# Designing a minibinder for S-phase kinase-associated protein 1

The target is S-phase kinase-associated protein 1 from Diptera: MPSIKLQSSDGEIFDTDIQVAERFGIIKSLLGDCPEDDENAPVPLPKVNSTILRKVLSWAQHHKDDVEPTEDDDNKDTDEISSWDADFLKVDKSILFGIIAAANYLEIKELLELTCQAVANMIKGKTPQEIRNIFNIRDESTFTRSEEEQA

The starting minibinder is: NPPNEIIIRVDRKEDYAIISLIVVIGDKEYIIIKINDDTSEESIERIINIFYHLARKIARVFGIDDIEIILEQ

This is the structural model for those sequences.
């Protein structure tokens, strides 16, 4: 079974089944456009560290036999998230946002939708202060003057 | 006070952008996420795409019909 080497931003090599890797839009495009660039050299993924890439690959492995996403109106009656996906999403918020960024970078539409739904579910029923506490990242170096002090 | 609007605000500088995902409750804006990386135009578009997907999901959760993308330069 053919495989491809994916290299995380921190240098770890993941020897990945092509069938699994092709769930990544950027890998599918790479294999279609420039097959000679796919010798045995690893494909670098500089935006994804090994922790996140391992999570993404485990998801892709589990879903490798899934049919493609159905119409966007299938959300009316289905369960929100499968039990396997729910377990997959039991991670720290920093990991979850890392997976979101990776799904967008790797062009994995199904994973992006799933993880964004998970973030939306975390916000449901929260006050603005609770929301900022959940996402207590990235904002310490820049402070934009907004009208949040107006009551 | 339920949320009534979601805003993706892009404040573009010469070499980087500040991109904010904002939930509006009443007439107050609440920044959920702000990213200010010094990145290429391609990377800015990737961040906007992420925030748009987040905004659509948040909008569905809260029953919000208004998602607005504001480009400031």
């Amino acid at each position: 079974m053919p495989s491809i080497k994916l290299q995380s931003s921190d240098g770890e090599i993941f020897d990945t089944d092509i069938q699994v890797a092709e769930r990544f839009g950027i890998i599918k495009s790479l294999l279609g456009d420039c097959p000679e660039d796919d010798e045995n050299a690893p494909v670098p993924l500089p935006k994804v560290n090994s922790t996140i890439l391992r999570k993404v690959l485990s998801w892709a492995q589990h879903h490798k036999d899934d049919v493609e996403p159905t119409e966007d109106d299938d959300n009316k009656d289905t369960d929100e998230i499968s039990s396997w996906d729910a377990d997959f999403l039991k991670v720290d918020k920093s990991i979850l946002f890392g997976i979101i960024a990776a799904a967008n970078y790797l062009e994995i539409k199904e994973l992006l939708e799933l993880t964004c739904q998970a973030v939306a579910n975390m916000i449901k029923g929260k006050t603005p202060q609770e929301i900022r506490n959940i996402f207590n990242i990235r904002d310490e170096s820049t402070f934009t003057r907004s009208e949040e002090e107006q009551a | 006070n339920p949320p009534n609007e979601i805003i993706i605000r892009v404040d573009r500088k010469e070499d980087y952008a500040i991109i904010s995902l904002i939930v509006v409750i009443g007439d107050k804006e609440y920044i959920i996420i702000k990213i200010n990386d010094d990145t290429s135009e391609e990377s800015i578009e990737r961040i906007i795409n992420i925030f748009y997907h987040l905004a659509r999901k948040i909008a569905r959760v809260f029953g919000i019909d208004d998602i607005e993308i504001i480009l400031e330069q």

All structures and binding outcomes here are computer predictions, not measurements.

## S43T and K57M

The first candidate changes two residues in the binder's first helix. Ser43 grazes the target's Lys47, while Lys57 lies against Glu113, Cys116 and Gln117, forming a salt bridge with the glutamate. When both substitutions enter the starting design, our first incumbent, predicted binding weakens.

No reliable bound structure emerges. Methionine cannot keep the salt bridge, a plausible cost, but S43T may also contribute.

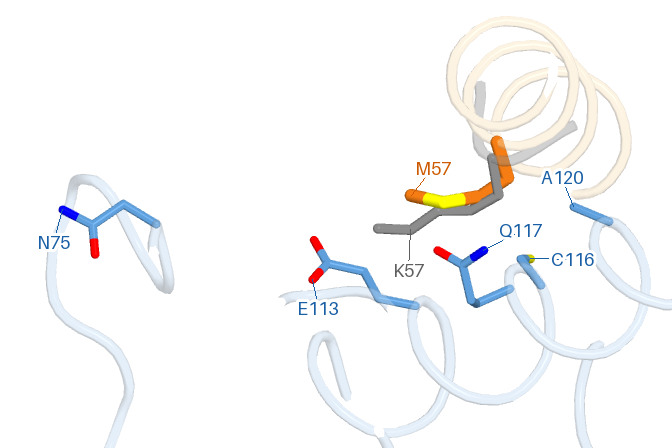
K57M near the target's Glu113, Cys116 and Gln117, with the old side chain gray, the new one orange and target residues blue. The close-ups each come from a single predicted structure, whose polar contacts are dashed; the description keeps to bonds found in a majority of the models.

## I33T and I50Y

The binder's Ile33, on the third strand, touches the target's Phe97, and its helical Ile50 meets Ala101 and Asn104. These substitutions render the binder less potent in the prediction.

Again the placement is uncertain. Threonine adds polarity and tyrosine adds bulk, and either might disturb a close nonpolar fit.

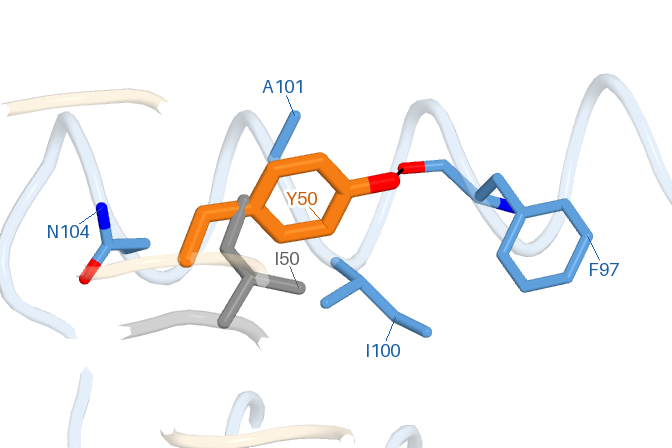
I50Y beside the target's Phe97, Ile100, Ala101 and Asn104.

## K57H

Here the binder's Lys57, salt-bridged to the target's Glu113, is replaced on its own. Predicted binding is enhanced, and this candidate becomes the incumbent.

His57 keeps the same neighbours and hydrogen-bonds to both Glu113 and Gln117, which may compensate for the lost charge pair. The binder also shifts, taking its Ile25 off the target's Pro128.

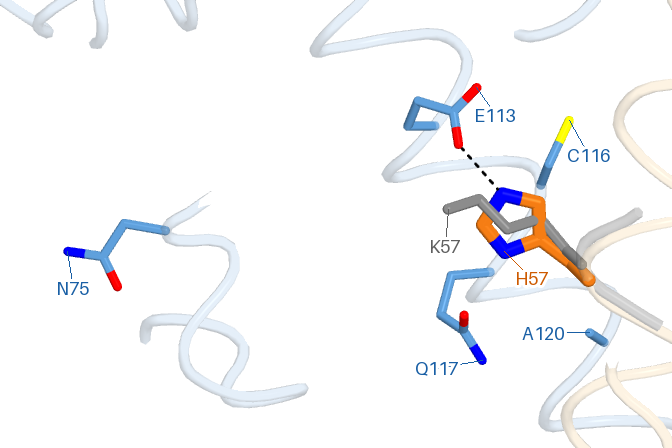
K57H with the target's Glu113, Cys116 and Gln117.

## K34R

In the incumbent, the third strand's Lys34 only brushes the target's Asp139 and the stretch from Ser141 to Thr144. K34R makes the modelled interaction neither stronger nor weaker, and is not kept.

The binder shifts and Arg34 finds no lasting partner, suggesting that positive charge contributes little here.

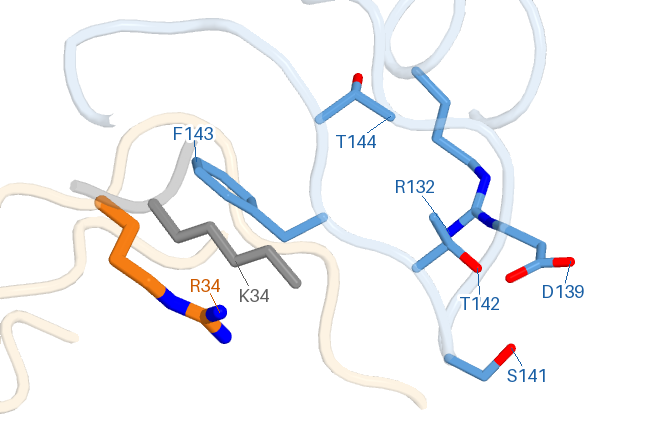
K34R near the target's Asp139 and Ser141 through Thr144.

## I31V

Ile31, on the same binder strand, just reaches the target's Arg132. I31V yields a binder predicted to grip about as firmly as the incumbent, which stays.

Valine keeps that faint contact, and a shift brings the binder's Ile33 against the target's Phe135. The deleted carbon seems dispensable.

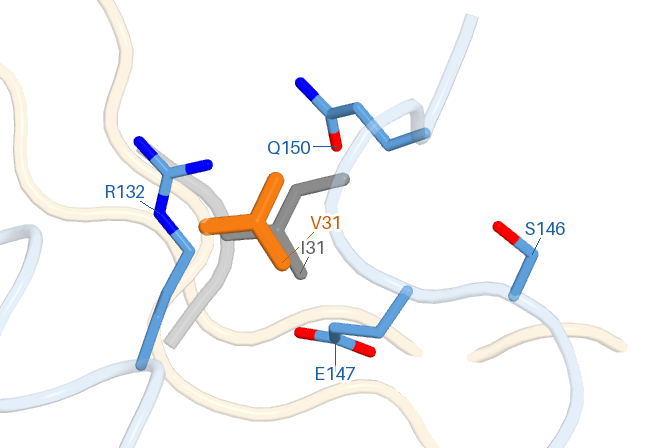
I31V beside the target's Arg132.

## I18K and V61L

The binder's Ile18, on the second strand, has no stable target contact, whereas its helical Val61 rests on the target's Ala120 and Lys124. With both substitutions introduced, predicted binding falls sharply.

The binder moves, Leu61 retains only Ala120, and Lys18 finds no partner. Leucine may fit poorly, or lysine may upset the binder's own fold, but this pair cannot tell us which.

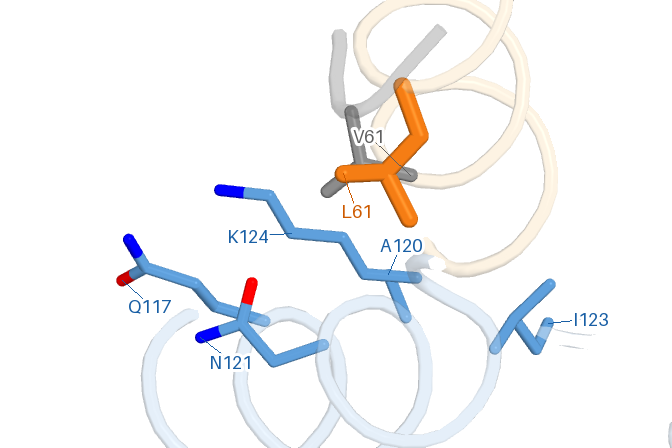
V61L with the target's Ala120 and Lys124.

## I50W and H57S

The binder's Ile50 now sits against the target's Ile100, Ala101 and Asn104, while His57 hydrogen-bonds to Glu113 and Gln117. This pair lowers the binder's predicted potency.

In a shifted complex, Trp50 meets Ile100 and Leu112, and Ser57 merely grazes Ala120. The binder's His53 also loses its hydrogen bond to Glu113. Both tryptophan's bulk and serine's short reach are plausible causes.

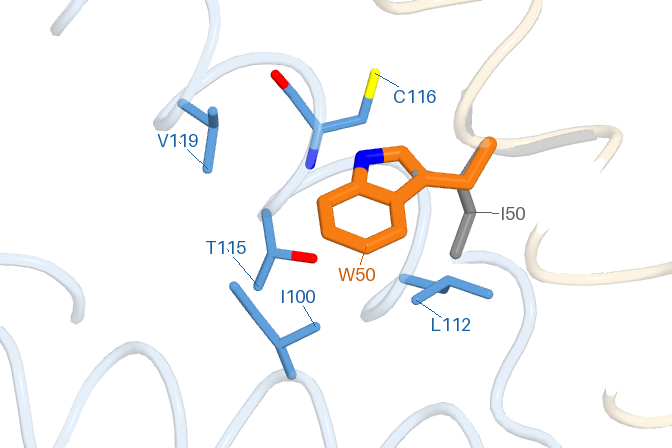
I50W near the target's Ile100, Leu112 and Cys116, with the old binder laid onto the new pose.

## I33V

This candidate shortens the binder's Ile33, which contacts the target's Phe97. Predicted binding is essentially unaffected, so the incumbent stands.

Val33 has no persistent contact, but the binder shifts and its Ile25 regains the target's Pro128, perhaps offsetting the loss.

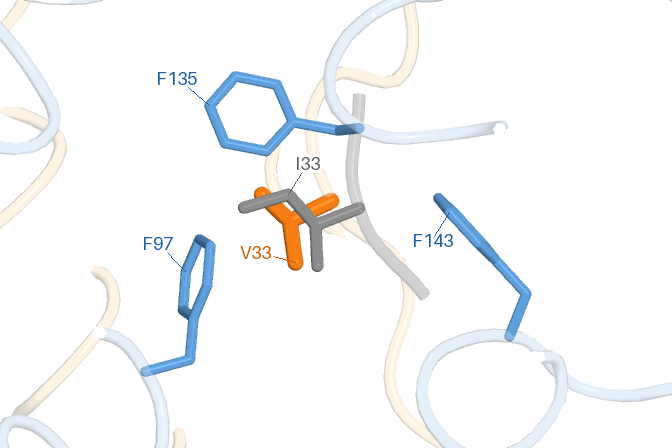
I33V near the target's Phe97 and Phe135.

## R60H

Arg60, in the binder's first helix, has no regular partner on the target. Relative to the incumbent, R60H makes the computed interaction weaker.

His60 skims the target's Gln117, and the binder shifts, separating its Ile50 from the target's Ile100. The cost may therefore be indirect.

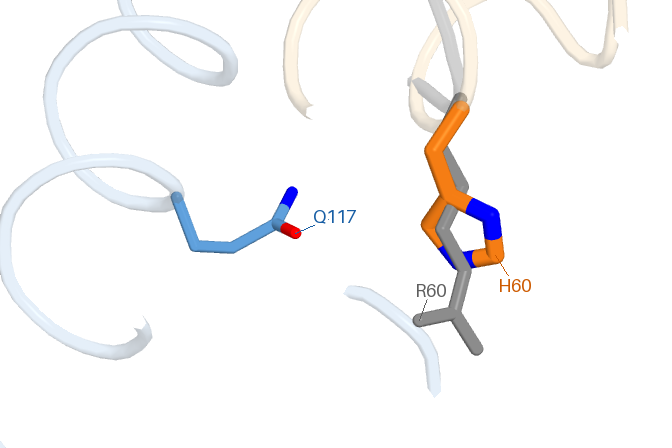
R60H beside the target's Gln117, with the old binder laid onto the new pose.

## K34L

We return to the binder's Lys34, loosely adjoining the target's Asp139 and Ser141 through Thr144. K34L yields a binder predicted to grip far more firmly, and it becomes the incumbent.

Leu34 itself only brushes the target's Ile137, but the strand settles differently. The binder's Lys28 gains Pro128, and its Tyr30 gains Ile123 and Ile131, while Ile32 leaves Ile131 and Ile33 leaves Phe97. Since arginine made little difference, a nonpolar side chain may be what permits this new seating.

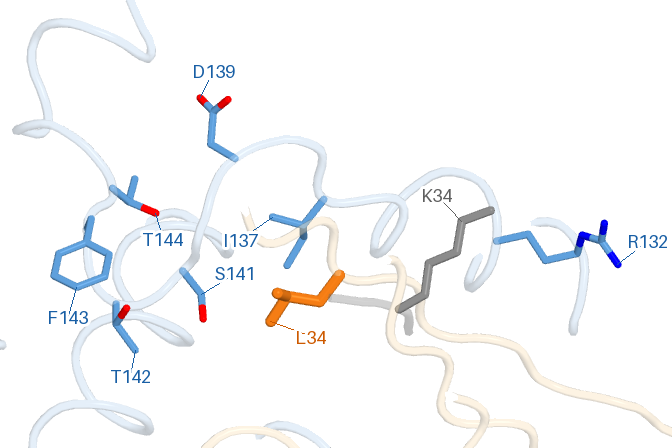
K34L near the target's Ile137, Asp139 and Phe143.

## I31V with Leu34 in place

The binder's Ile31 now lightly touches the target's Ile131 and Arg132. When I31V is introduced, predicted binding is essentially unchanged, and the incumbent remains.

Valine preserves both light contacts, although the binder's Tyr30 loses Ile131. Position 31 again looks peripheral.

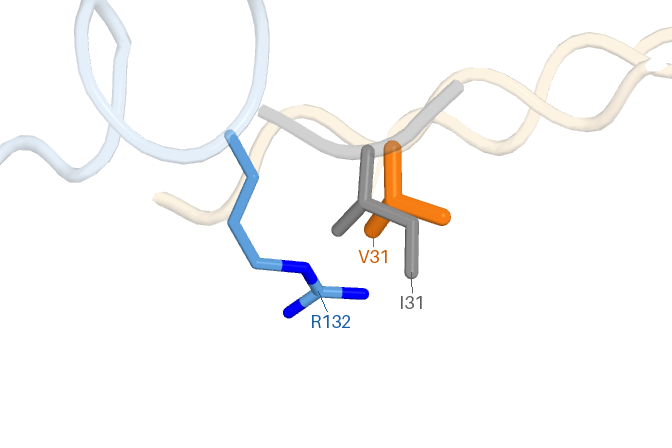
I31V next to the target's Arg132.

## D38E

Asp38, in a binder loop, grazes the target's Lys47. D38E renders the binder less potent in the model.

Glutamate keeps the charge but makes no lasting contact. The binder shifts, and although its Ile33 recovers Phe97, its Lys28 and Tyr30 lose the contacts gained with K34L, which may explain the decline.

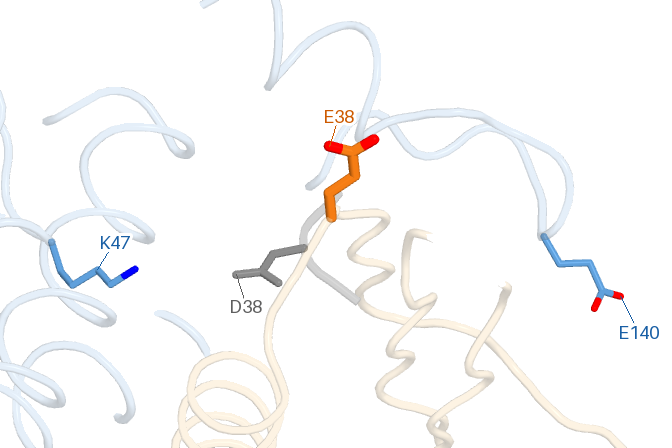
D38E near the target's Lys47 and Glu140.

## D37E

Next comes the binder's Asp37, which lies close to the like-charged Glu140 of the target. Predicted binding is diminished by D37E.

Glu37 escapes that neighbour but finds no other. The binder's Ile32 and Ile33 return to Ile131 and Phe97, while Lys28 and Tyr30 again lose their hold. Any relief from repulsion seems outweighed by this reseating.

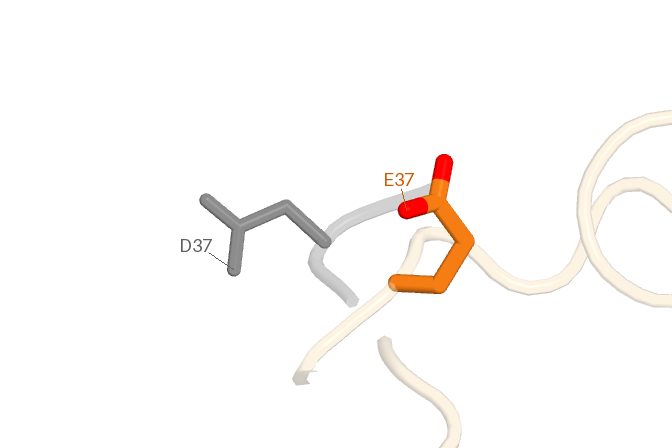
D37E, with the old binder laid onto the new pose and no target residue close enough to draw.

## N36I and I50F

The binder's loop residue Asn36 has no stable target contact, and its Ile50 nestles against the target's Ile100, Ala101 and Asn104. Together, the substitutions make the predicted interaction much weaker.

Ile36 remains unengaged. Phe50 meets Ile100, Leu112 and Cys116, while the binder's His57 loses its contact with Glu113 and its hydrogen bond to Gln117. An oversized ring may disturb the helix's fit, though N36I could share the blame.

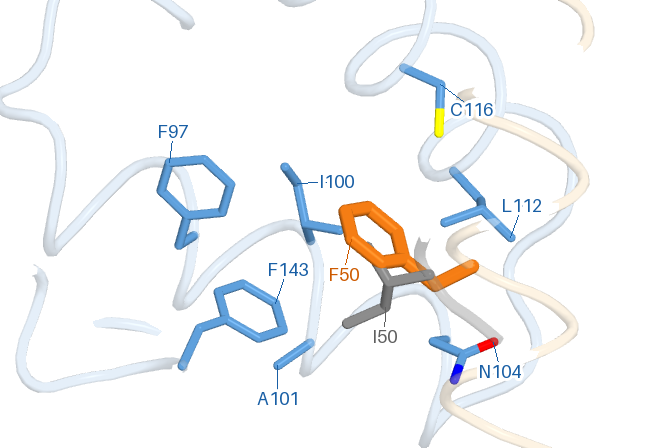
I50F among the target's Ile100, Ala101, Asn104, Leu112 and Cys116.

## N49H

Asn49, on the binder's first helix, hydrogen-bonds to the target's Asn104. N49H yields a binder expected to grip less firmly than the incumbent.

Histidine keeps the bond and also leans on Asn104. However, the binder shifts and its Lys28 and Tyr30 contacts disappear once more, so a local gain apparently carries a distant cost.

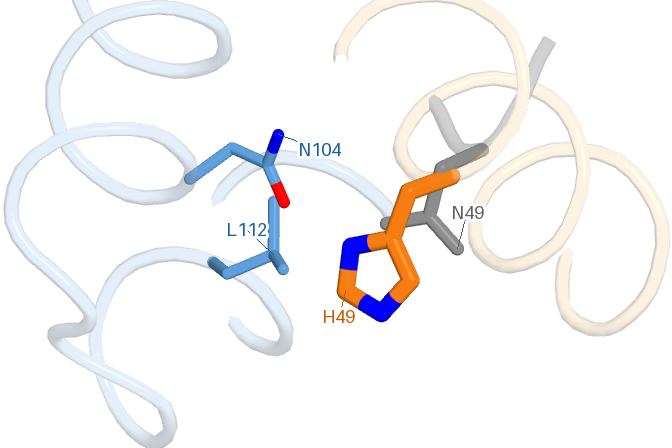
N49H with the target's Asn104 and Leu112.

## I50K

This candidate changes only the binder's Ile50, seated against the target's Ile100, Ala101 and Asn104. When I50K enters the incumbent, predicted binding is greatly weakened.

The model cannot place the binder with confidence. Burying a charge in this mostly nonpolar patch is probably costly. Alongside the aromatic candidates, this suggests the site prefers a compact hydrophobic side chain.

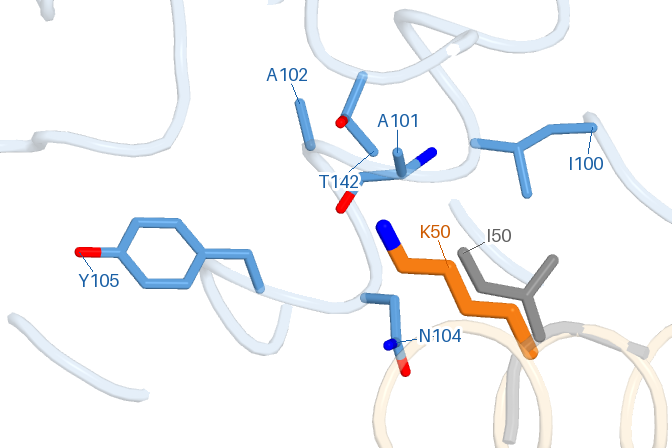
I50K near the target's Ile100, Ala101 and Asn104, with the variant laid onto the earlier design's pose.

## I33R

The binder's Ile33 now makes backbone hydrogen bonds with the target's Phe135 and Ile137. I33R leaves predicted potency about the same and is not carried forward.

Arg33 keeps the Phe135 bond, drops the one to Ile137 and adds one to Asn136. Reliance on the backbone may explain why such a different side chain is tolerated.

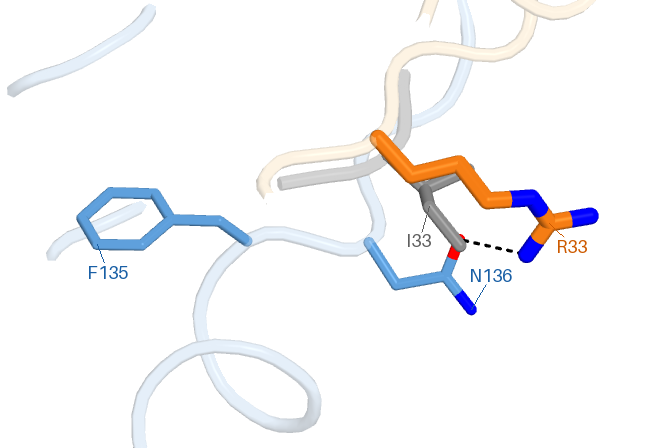
I33R with the target's Phe135 and Asn136.

## N36S and H57K

Here the binder's unengaged Asn36 changes along with His57, which contacts the target's Glu113, Cys116 and Gln117 and hydrogen-bonds to the last. Predicted binding is enhanced, making this the incumbent.

Lys57 restores the Glu113 salt bridge, while Ser36 has no lasting target contact. The binder's Leu34 now reaches Phe97, and its Asp37 forms a salt bridge with Lys47. Histidine won earlier, so either the preference at position 57 depends on context or serine helps by reshaping the loop. Neither substitution can take sole credit.

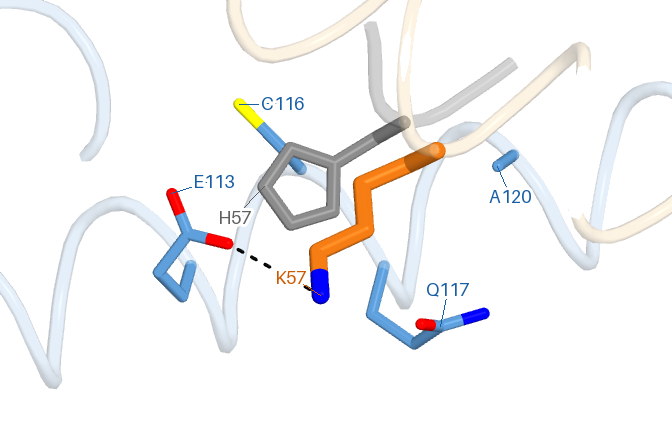
H57K with the target's Glu113, Cys116 and Gln117.

## R46K

The binder's helical Arg46 lies against the target's Lys47 despite their like charges, and makes a backbone hydrogen bond with Asn104. R46K makes the modelled interaction weaker, so the incumbent stays.

Lys46 only skims Asn104. The binder's Ile33 gains Ile137, but the Leu34 contact with Phe97 and the Asp37 salt bridge vanish. Arginine's longer, flat-tipped side chain may help hold this region in place.

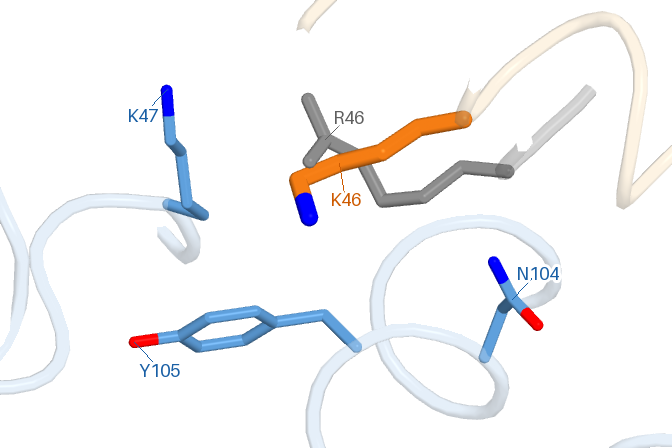
R46K near the target's Lys47, Asn104 and Tyr105.

## The final design: K34L and N36S

The best design comes from the N36S and H57K candidate: NPPNEIIIRVDRKEDYAIISLIVVIGDKEYIIILISDDTSEESIERIINIFYHLARKIARVFGIDDIEIILEQ

With position 57 back to lysine, it differs from the start only by K34L and N36S. Its predicted binding is far stronger, and its interface is modelled with confidence.

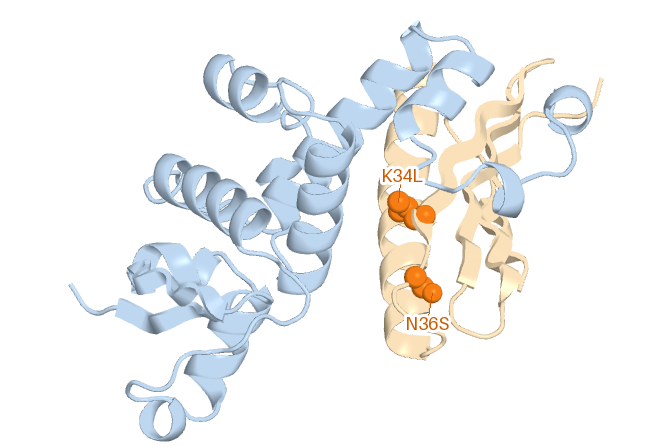
The final complex, with the target pale blue, the binder pale orange and side chains that differ from the start as orange spheres.

## What this target wants from a binder

The predictions favor a helix with a hydrophobic face. The binder's Ile50 fits the target's Ile100, Ala101 and Asn104, while its Leu54, Ile58, Val61 and Phe62 cover the surface from Cys116 to Lys124. Polar binder residues border that face: Arg46 and Asn49 engage Asn104, and His53 and Lys57 engage Glu113. Position 57 appears to need a polar side chain that reaches this glutamate, as lysine and histidine do.

On the binder's third strand, the predictions favor leucine over a positive residue at position 34, with Ile32 and Leu34 against the target's Phe97, and Lys28 and Tyr30 around its Pro128. Positions 31 and 33 are more forgiving. In the following loop, Asp37 pairs with the target's Lys47, and aspartate is preferred to glutamate at both 37 and 38.

The models argue against lysine at binder position 50 and, less conclusively, against aromatics there or the pairing of I18K with V61L. They also disfavor R46K, N49H and R60H. Even mild substitutions deserve a look at the whole interface, because several move the binder and cost it contacts far from the changed residue.